# Side-chain replacements in a minibinder against a STAS domain protein

The target was a STAS domain-containing protein from Streptomycetaceae, and the sequence used may represent a single domain of it.

Target sequence: MSIQWDLDHSGGVDLLRLSGYLGQDALHRFTGAVDWARAHRTGPVIIDLSALRGWNAEGEAAIVDAAARLGTDHGPPAVCGLEDRVAPLIATAHALGILRIHPDSATARTALAMP

Starting sequence of the 85-residue minibinder: MTREEIKRKIMEKLAQLIEMAEQSSPPEDVLRVVGEAVDYFVMLPDVTVRRRIRIIVDVYEKKTGIRLGLDGMFEEMGRLVEAAN

This is the structural model for those sequences.
Amino acid sequence: MSIQWDLDHSGGVDLLRLSGYLGQDALHRFTGAVDWARAHRTGPVIIDLSALRGWNAEGEAAIVDAAARLGTDHGPPAVCGLEDRVAPLIATAHALGILRIHPDSATARTALAMP
Amino acid sequence: MTREEIKRKIMEKLAQLIEMAEQSSPPEDVLRVVGEAVDYFVMLPDVTVRRRIRIIVDVYEKKTGIRLGLDGMFEEMGRLVEAAN
Repeated sequence: MSIQWDLDHSGGVDLLRLSGYLGQDALHRFTGAVDWARAHRTGPVIIDLSALRGWNAEGEAAIVDAAARLGTDHGPPAVCGLEDRVAPLIATAHALGILRIHPDSATARTALAMP
Repeated sequence: MTREEIKRKIMEKLAQLIEMAEQSSPPEDVLRVVGEAVDYFVMLPDVTVRRRIRIIVDVYEKKTGIRLGLDGMFEEMGRLVEAAN
């Protein structure tokens, strides 16, 4: 099982939308998506998990690693679309300030437009 | 110690480490608390605990520029998680 992704540059942010399942088989493709987002950055990054069916611990760790790589002098990236899913590594990263958490992409867009 | 007591102690040490990373505590203090967390970890190895400690240490080292020299420790923790499964 793997992921699909797209990167939407509209609205002054870079929205990285993920779908599928983020586990071991998807890690290479997810790393490629993050590399692409870094190389083509036009604004703050939002990682949107709302269309993911799920992840395992390796996938969640990859999201944290991506957030660490996507931060800039203007702040960390945002993660959205967690819903009620358990994400202890993302919660740890949030507590340490290396990513922001918002419920959905619309809320994240508004927050990142107001630095 | 019971499994629940071990889990509670680990959670206390993780919270302490997060605070110390935020405050840029001296490296000797961070190493001491990492060691205490690892002492409980070896009683009940858990992949999520190992990964949380890695995240905290990585953030501390990036923020402070100080290297704690813990790669060998993380390798051994990984072996303990595999052995416990």

The site on the target was helical and largely nonpolar. It included Glu58, Ala61 and Val64 on one stretch, Pro88, Leu89, Thr92 and Leu96 on another, and Ile98 in a loop. All structures and effects described here were predicted, and none rests on a binding measurement. Each design was made from, and compared with, the best sequence up to that point, called the template.

## p.Ile55Pro

The p.Ile55Pro variant was predicted to bind the target far worse. In binder helix 3, Ile55 had rested against target Val64, Leu89 and Thr92, whereas the variant had no reliable placement. Proline lacks a backbone amide hydrogen and probably distorted the helix as well as reducing nonpolar contact.

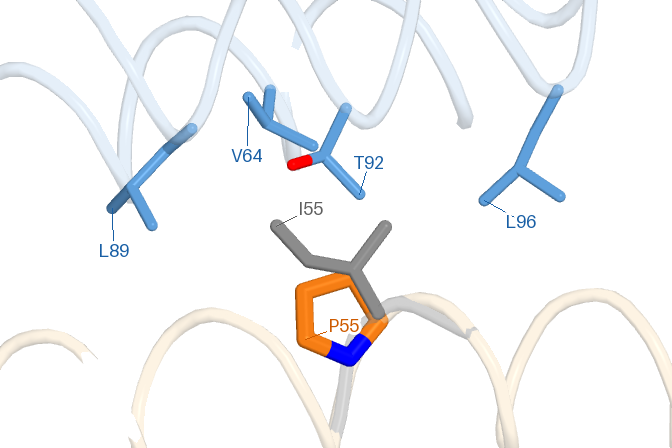
The p.Ile55Pro variant overlaid on the template pose, with the old side chain gray, the new one orange, and target Val64, Leu89, Thr92 and Leu96 blue. Only one of the repeated predictions is pictured each time, with dashes for its possible hydrogen bonds; the text goes by what most predictions agree on, which may be fewer bonds.

## p.Ile18Tyr

The modelled interaction between the target and the p.Ile18Tyr variant suffered severely. Ile18, in binder helix 1, had touched target Leu96, and with tyrosine the complex became uncertain. The larger, hydroxyl-bearing ring may not have fitted beside that leucine.

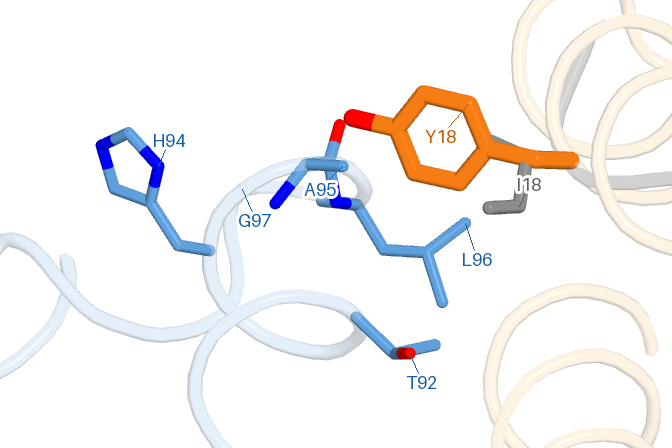
The p.Ile18Tyr variant overlaid on the template pose near target Thr92, Ala95 and Leu96.

## p.Ile56Ala

Applied to this binder, p.Ile56Ala was predicted to be highly detrimental to binding. Ile56 had reached target Leu96 from helix 3, but the alanine variant could not be positioned with confidence. A methyl group was presumably too short to preserve that packing.

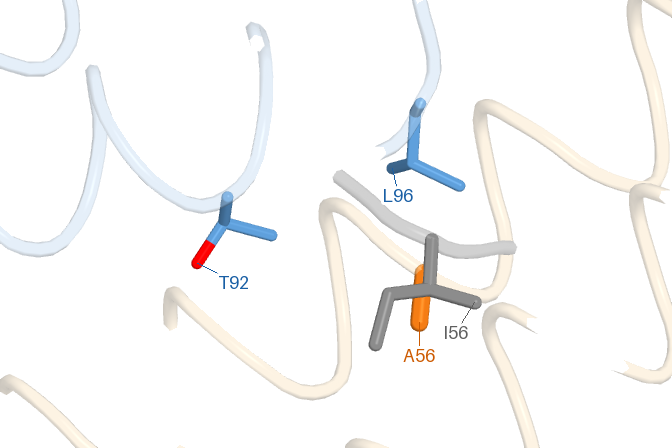
The p.Ile56Ala variant overlaid on the template pose near target Thr92 and Leu96.

## p.Gly35Ala

For predicted binding to the target, p.Gly35Ala was essentially inconsequential. Neither residue at this helix 2 position made a persistent target contact. Although alanine generally favors helices more than glycine does, it brought no evident advantage, and the starting sequence remained the template.

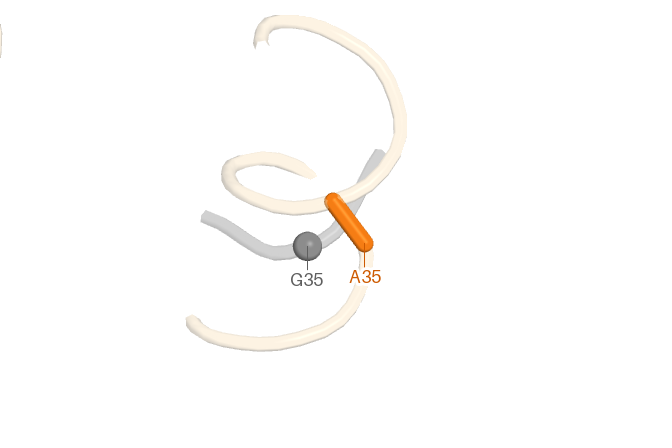
The p.Gly35Ala replacement, with no target residue near enough to draw.

## p.Arg52His

The p.Arg52His variant was expected to bind much more weakly. Arg52 in binder helix 3 had formed a hydrogen bond with target Thr92, and no dependable complex emerged with histidine. The shorter, more rigid side chain may have lacked the necessary reach.

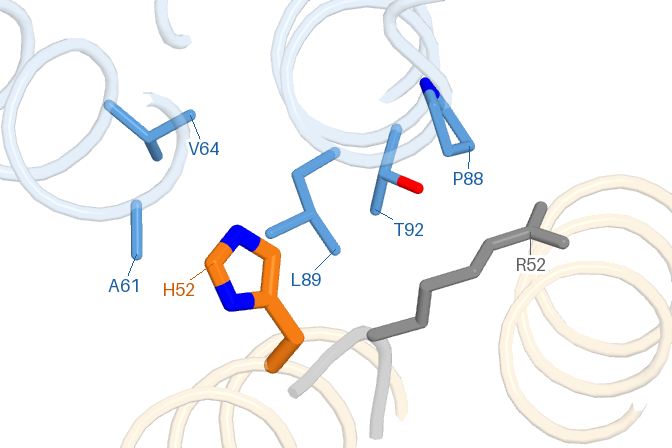
The p.Arg52His replacement near target Pro88, Leu89 and Thr92.

## p.Ile55Leu

The computed interaction between the target and the p.Ile55Leu variant benefited. Isoleucine had contacted target Val64, Leu89 and Thr92; leucine kept Val64 and met Ala93, Leu96 and Ile98 instead. Elsewhere, binder Arg51 gained a hydrogen bond to the backbone of target Ala57, binder Arg52 reached target Pro88, and binder Val59 lost touch with target Ile98.

Moving the branch one carbon away from the backbone probably suited this nonpolar patch, and leucine is also the better helix former. This design became the template.

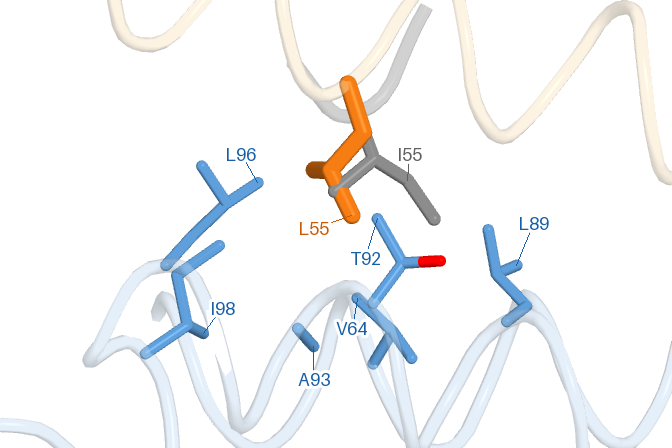
The p.Ile55Leu replacement among target Val64, Leu89, Thr92, Ala93, Leu96 and Ile98.

## p.Ala21Val/p.Glu22His

Applied together, p.Ala21Val/p.Glu22His were predicted to be beneficial for binding. Neither helix 1 position had previously engaged the target consistently. Both new side chains lay against target Leu96, and His22 also formed a hydrogen bond with the backbone of target Ala95. Meanwhile, binder Arg51 lost contact with target Ala61, and binder Arg52 with target Pro88 and Leu89.

Fuller burial of target Leu96 plausibly outweighed these losses, although the contributions of the two replacements could not be separated. Both were carried forward alongside Leu55.

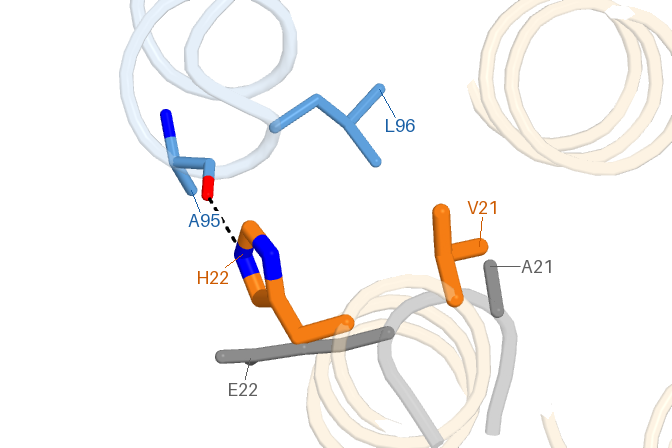
The p.Ala21Val/p.Glu22His replacements beside target Ala95 and Leu96.

## p.Leu55Gln

For modelled binding, p.Leu55Gln was very harmful. In the updated template, Leu55 sat among target Val64, Leu89, Thr92, Ala93 and Leu96, while glutamine left the binding geometry unresolved. Burying a polar amide among mostly hydrocarbon neighbors was the likely cost.

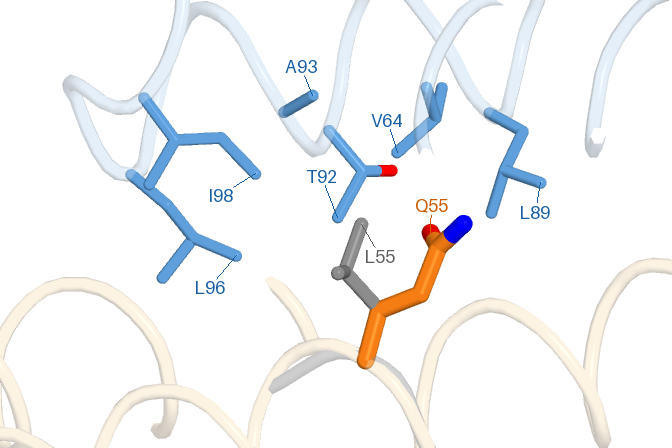
The p.Leu55Gln variant overlaid on the template pose near target Val64, Leu89, Ala93 and Leu96.

## p.Val59Leu

The p.Val59Leu variant was predicted to bind far worse. Either residue at this helix 3 position touched target Leu96 and Ile98, and binder Leu55 even gained contact with Ile98. The contacts did not explain the decline, though the extra bulk may have strained the fit.

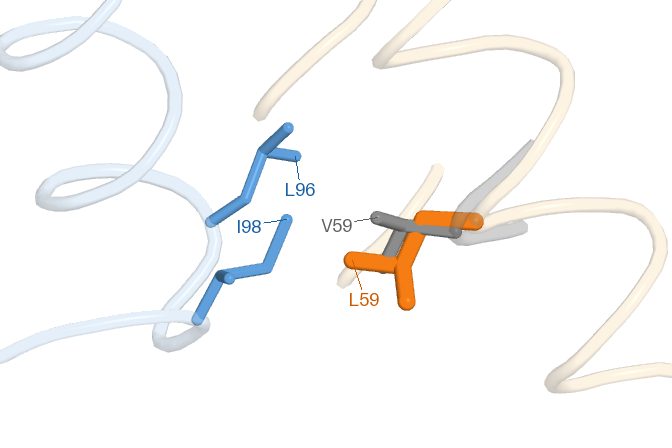
The p.Val59Leu replacement beside target Leu96 and Ile98.

## p.Ile56Leu

The predicted interaction with the target suffered greatly in the p.Ile56Leu variant. Ile56 had leaned on target Thr92 and Leu96, but its isomer yielded no trustworthy placement. Shape therefore seemed to matter beyond hydrophobicity: the exchange favored at binder position 55 was not tolerated one residue later.

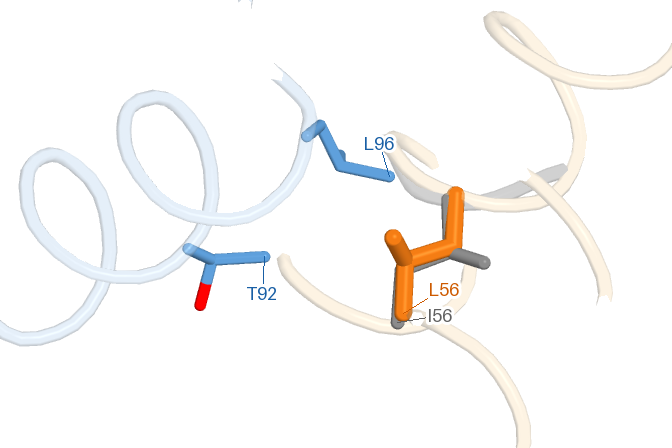
The p.Ile56Leu variant overlaid on the template pose near target Thr92 and Leu96.

## p.Arg52Gln/p.Leu55Phe

In this binder, p.Arg52Gln/p.Leu55Phe was computed to be strongly detrimental to binding. Gln52 kept the hydrogen bond to target Thr92 without arginine's packing against it. Phe55 retained target Val64, Ala93 and Leu96 but exchanged Leu89 and Thr92 for Ile98, and binder Ile56 parted from target Leu96. The ring may have wedged the surfaces apart, but neither replacement was examined alone.

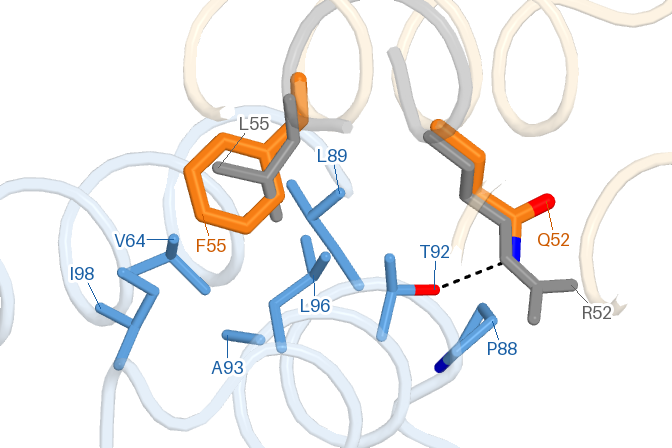
The p.Arg52Gln/p.Leu55Phe replacements near target Val64, Leu89, Thr92, Leu96 and Ile98.

## p.Arg52His/p.Val59Leu

For expected binding, p.Arg52His/p.Val59Leu was severely harmful. In the template, Arg52 had engaged target Thr92, and Val59 had touched target Leu96 and Ile98; the variant had no well-defined binding mode. Each replacement had already been unfavorable alone, and combining them gave no sign of compensation.

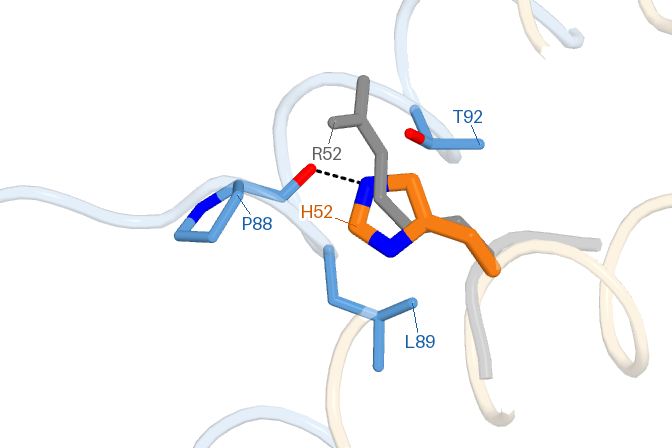
The p.Arg52His replacement of this pair near target Pro88, Leu89 and Thr92.

## p.Ile18Asp

The p.Ile18Asp variant was modelled as binding much more poorly. Ile18 had covered target Ala95 and Leu96, and the aspartate variant could not be placed reliably. A carboxylate is costly to shield from water. Together with the tyrosine result, this suggested a need for a medium-sized aliphatic side chain.

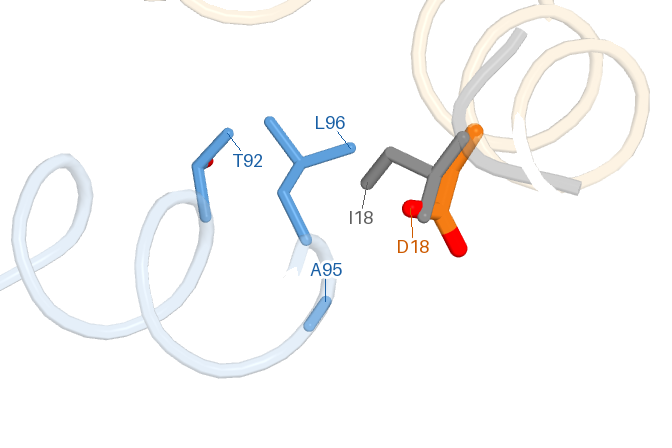
The p.Ile18Asp replacement near target Thr92, Ala95 and Leu96.

## p.Arg51Asp

The computed interaction between the target and the p.Arg51Asp variant was largely unaffected. Arg51 in helix 3 had formed a salt bridge with target Glu58 and contacted Ala57 and Leu89, whereas aspartate only grazed Leu89. The salt bridge apparently contributed little, perhaps because water competed for the charged groups. The template kept arginine.

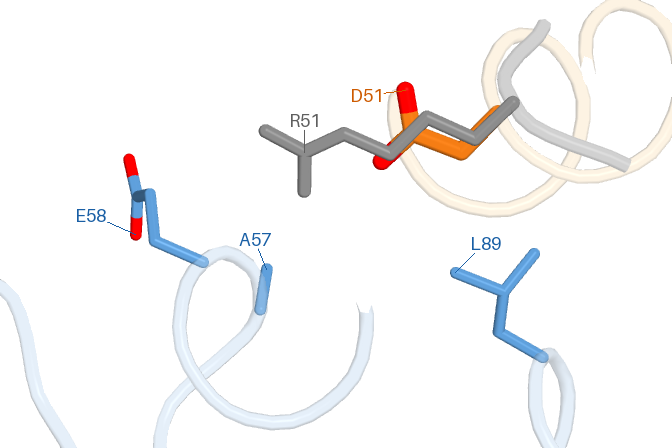
The p.Arg51Asp replacement near target Ala57, Glu58 and Leu89.

## p.Arg52Leu

Applied to the template, p.Arg52Leu was predicted to be detrimental to binding. Leucine lay against target Leu89 and Thr92 but could not supply arginine's hydrogen bond to Thr92. Binder Leu55 also lost target Leu89, and binder Ile56 lost target Leu96. The decline was milder than with histidine, possibly because nonpolar contact partly compensated.

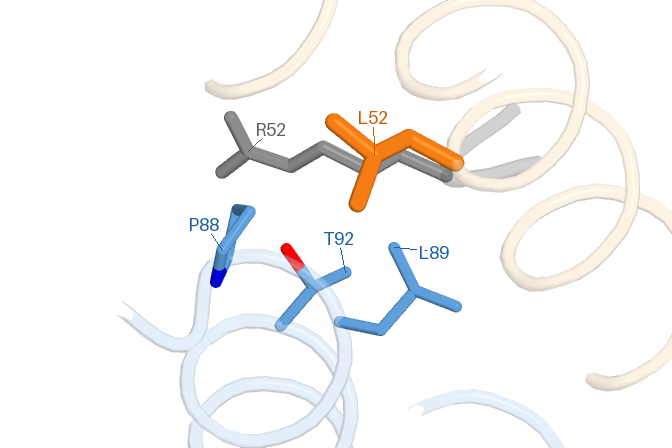
The p.Arg52Leu replacement beside target Pro88, Leu89 and Thr92.

## p.Leu55Phe/p.Val59Glu

For predicted binding, p.Leu55Phe/p.Val59Glu was highly damaging. Leu55 had occupied the patch around target Val64 and Ala93, with Val59 against target Leu96 and Ile98. No convincing complex was obtained for the variant. Aromatic bulk, a charge facing nonpolar residues, or both could have been responsible.

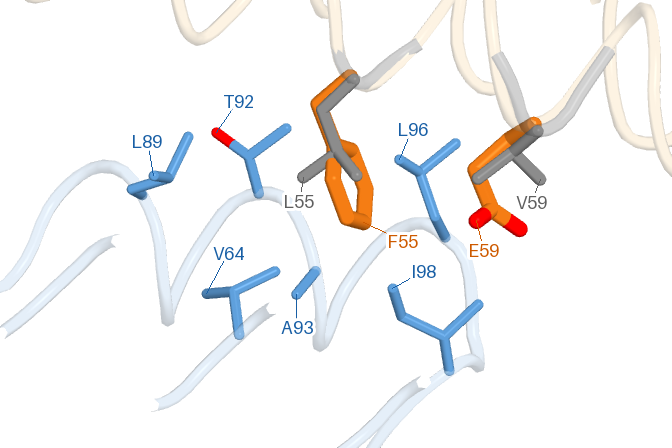
The p.Leu55Phe/p.Val59Glu variant overlaid on the template pose near target Val64, Ala93, Leu96 and Ile98.

## p.Met11Glu

The p.Met11Glu variant was predicted to bind the target better. Neither residue at this helix 1 position maintained a target contact. Elsewhere, binder Arg51 regained target Ala61 and binder Arg52 regained target Pro88 and Leu89, while binder Leu55 lost Leu89. The benefit was presumably indirect, and the contacts did not reveal its cause. Glu11 was added to the template.

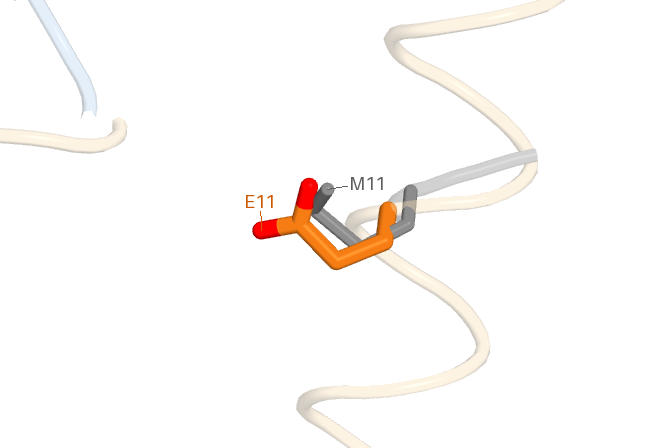
The p.Met11Glu replacement, with no target residue near enough to draw.

## p.Arg52Thr

The modelled interaction between the target and the p.Arg52Thr variant suffered heavily. Arg52 had stretched along target Pro88, Leu89 and Thr92, forming a hydrogen bond with the last; threonine merely touched Thr92. Binder Arg51 gained packing against target Glu58, but binder Ile56 lost target Leu96. A hydroxyl on so short a side chain apparently could not substitute for arginine's reach, and the template was retained.

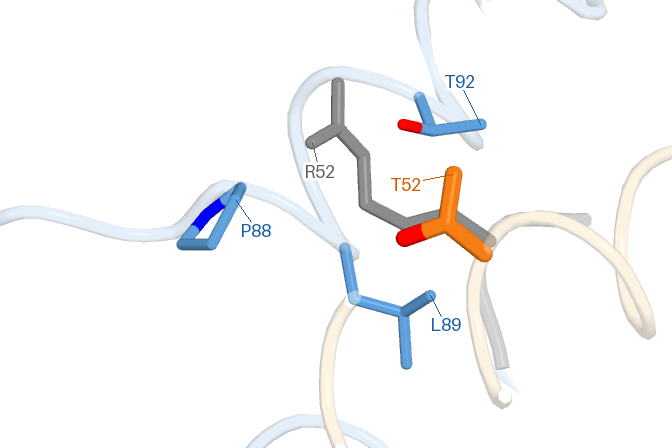
The p.Arg52Thr replacement beside target Pro88, Leu89 and Thr92.

## p.Met11Glu/p.Ala21Val/p.Glu22His/p.Ile55Leu

The best design overall combined these four replacements. It was predicted to bind far better than the starting sequence, and its interface was modelled with confidence.

Final sequence: MTREEIKRKIEEKLAQLIEMVHQSSPPEDVLRVVGEAVDYFVMLPDVTVRRRIRLIVDVYEKKTGIRLGLDGMFEEMGRLVEAAN

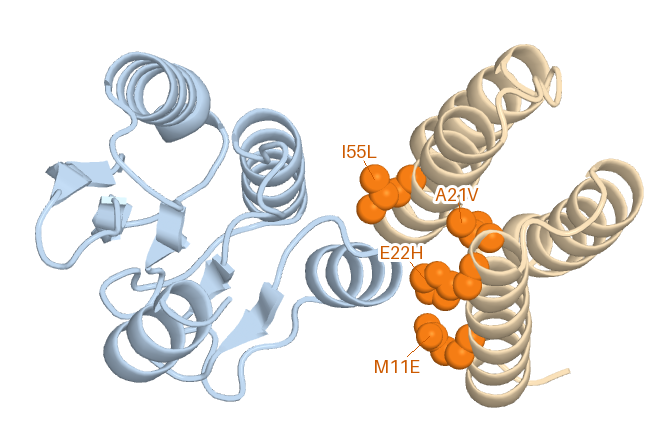
The final complex, with the target pale blue, the binder pale orange, and side chains that differ from the start as orange spheres.

## What the predictions favored against this target

The predictions favored a binder that enclosed target Leu96 from two helices, with Ile18, Val21 and His22 on helix 1 and Leu55, Ile56 and Val59 on helix 3. Closely fitting aliphatic side chains were preferred: leucine at 55, isoleucine at 18 and 56, and valine at 59. Val21 and His22 were favored as a pair, with histidine adding a hydrogen bond to the backbone of target Ala95. Binder position 52 did best with arginine, which combined extended packing with a hydrogen bond to target Thr92.

Binder position 51 tolerated charge reversal despite its salt bridge. Away from the interface, position 35 accepted alanine, and position 11 favored glutamate over methionine.

The predictions argued against proline or glutamine at binder position 55, tyrosine or aspartate at 18, and shorter side chains at 52. Phenylalanine at 55 and glutamate at 59 were disfavored only as parts of pairs, having never been tried alone. Alanine at 56 and even leucine at 56 or 59 were strongly disfavored, suggesting that this surface called for a match in size and branching as well as nonpolar character.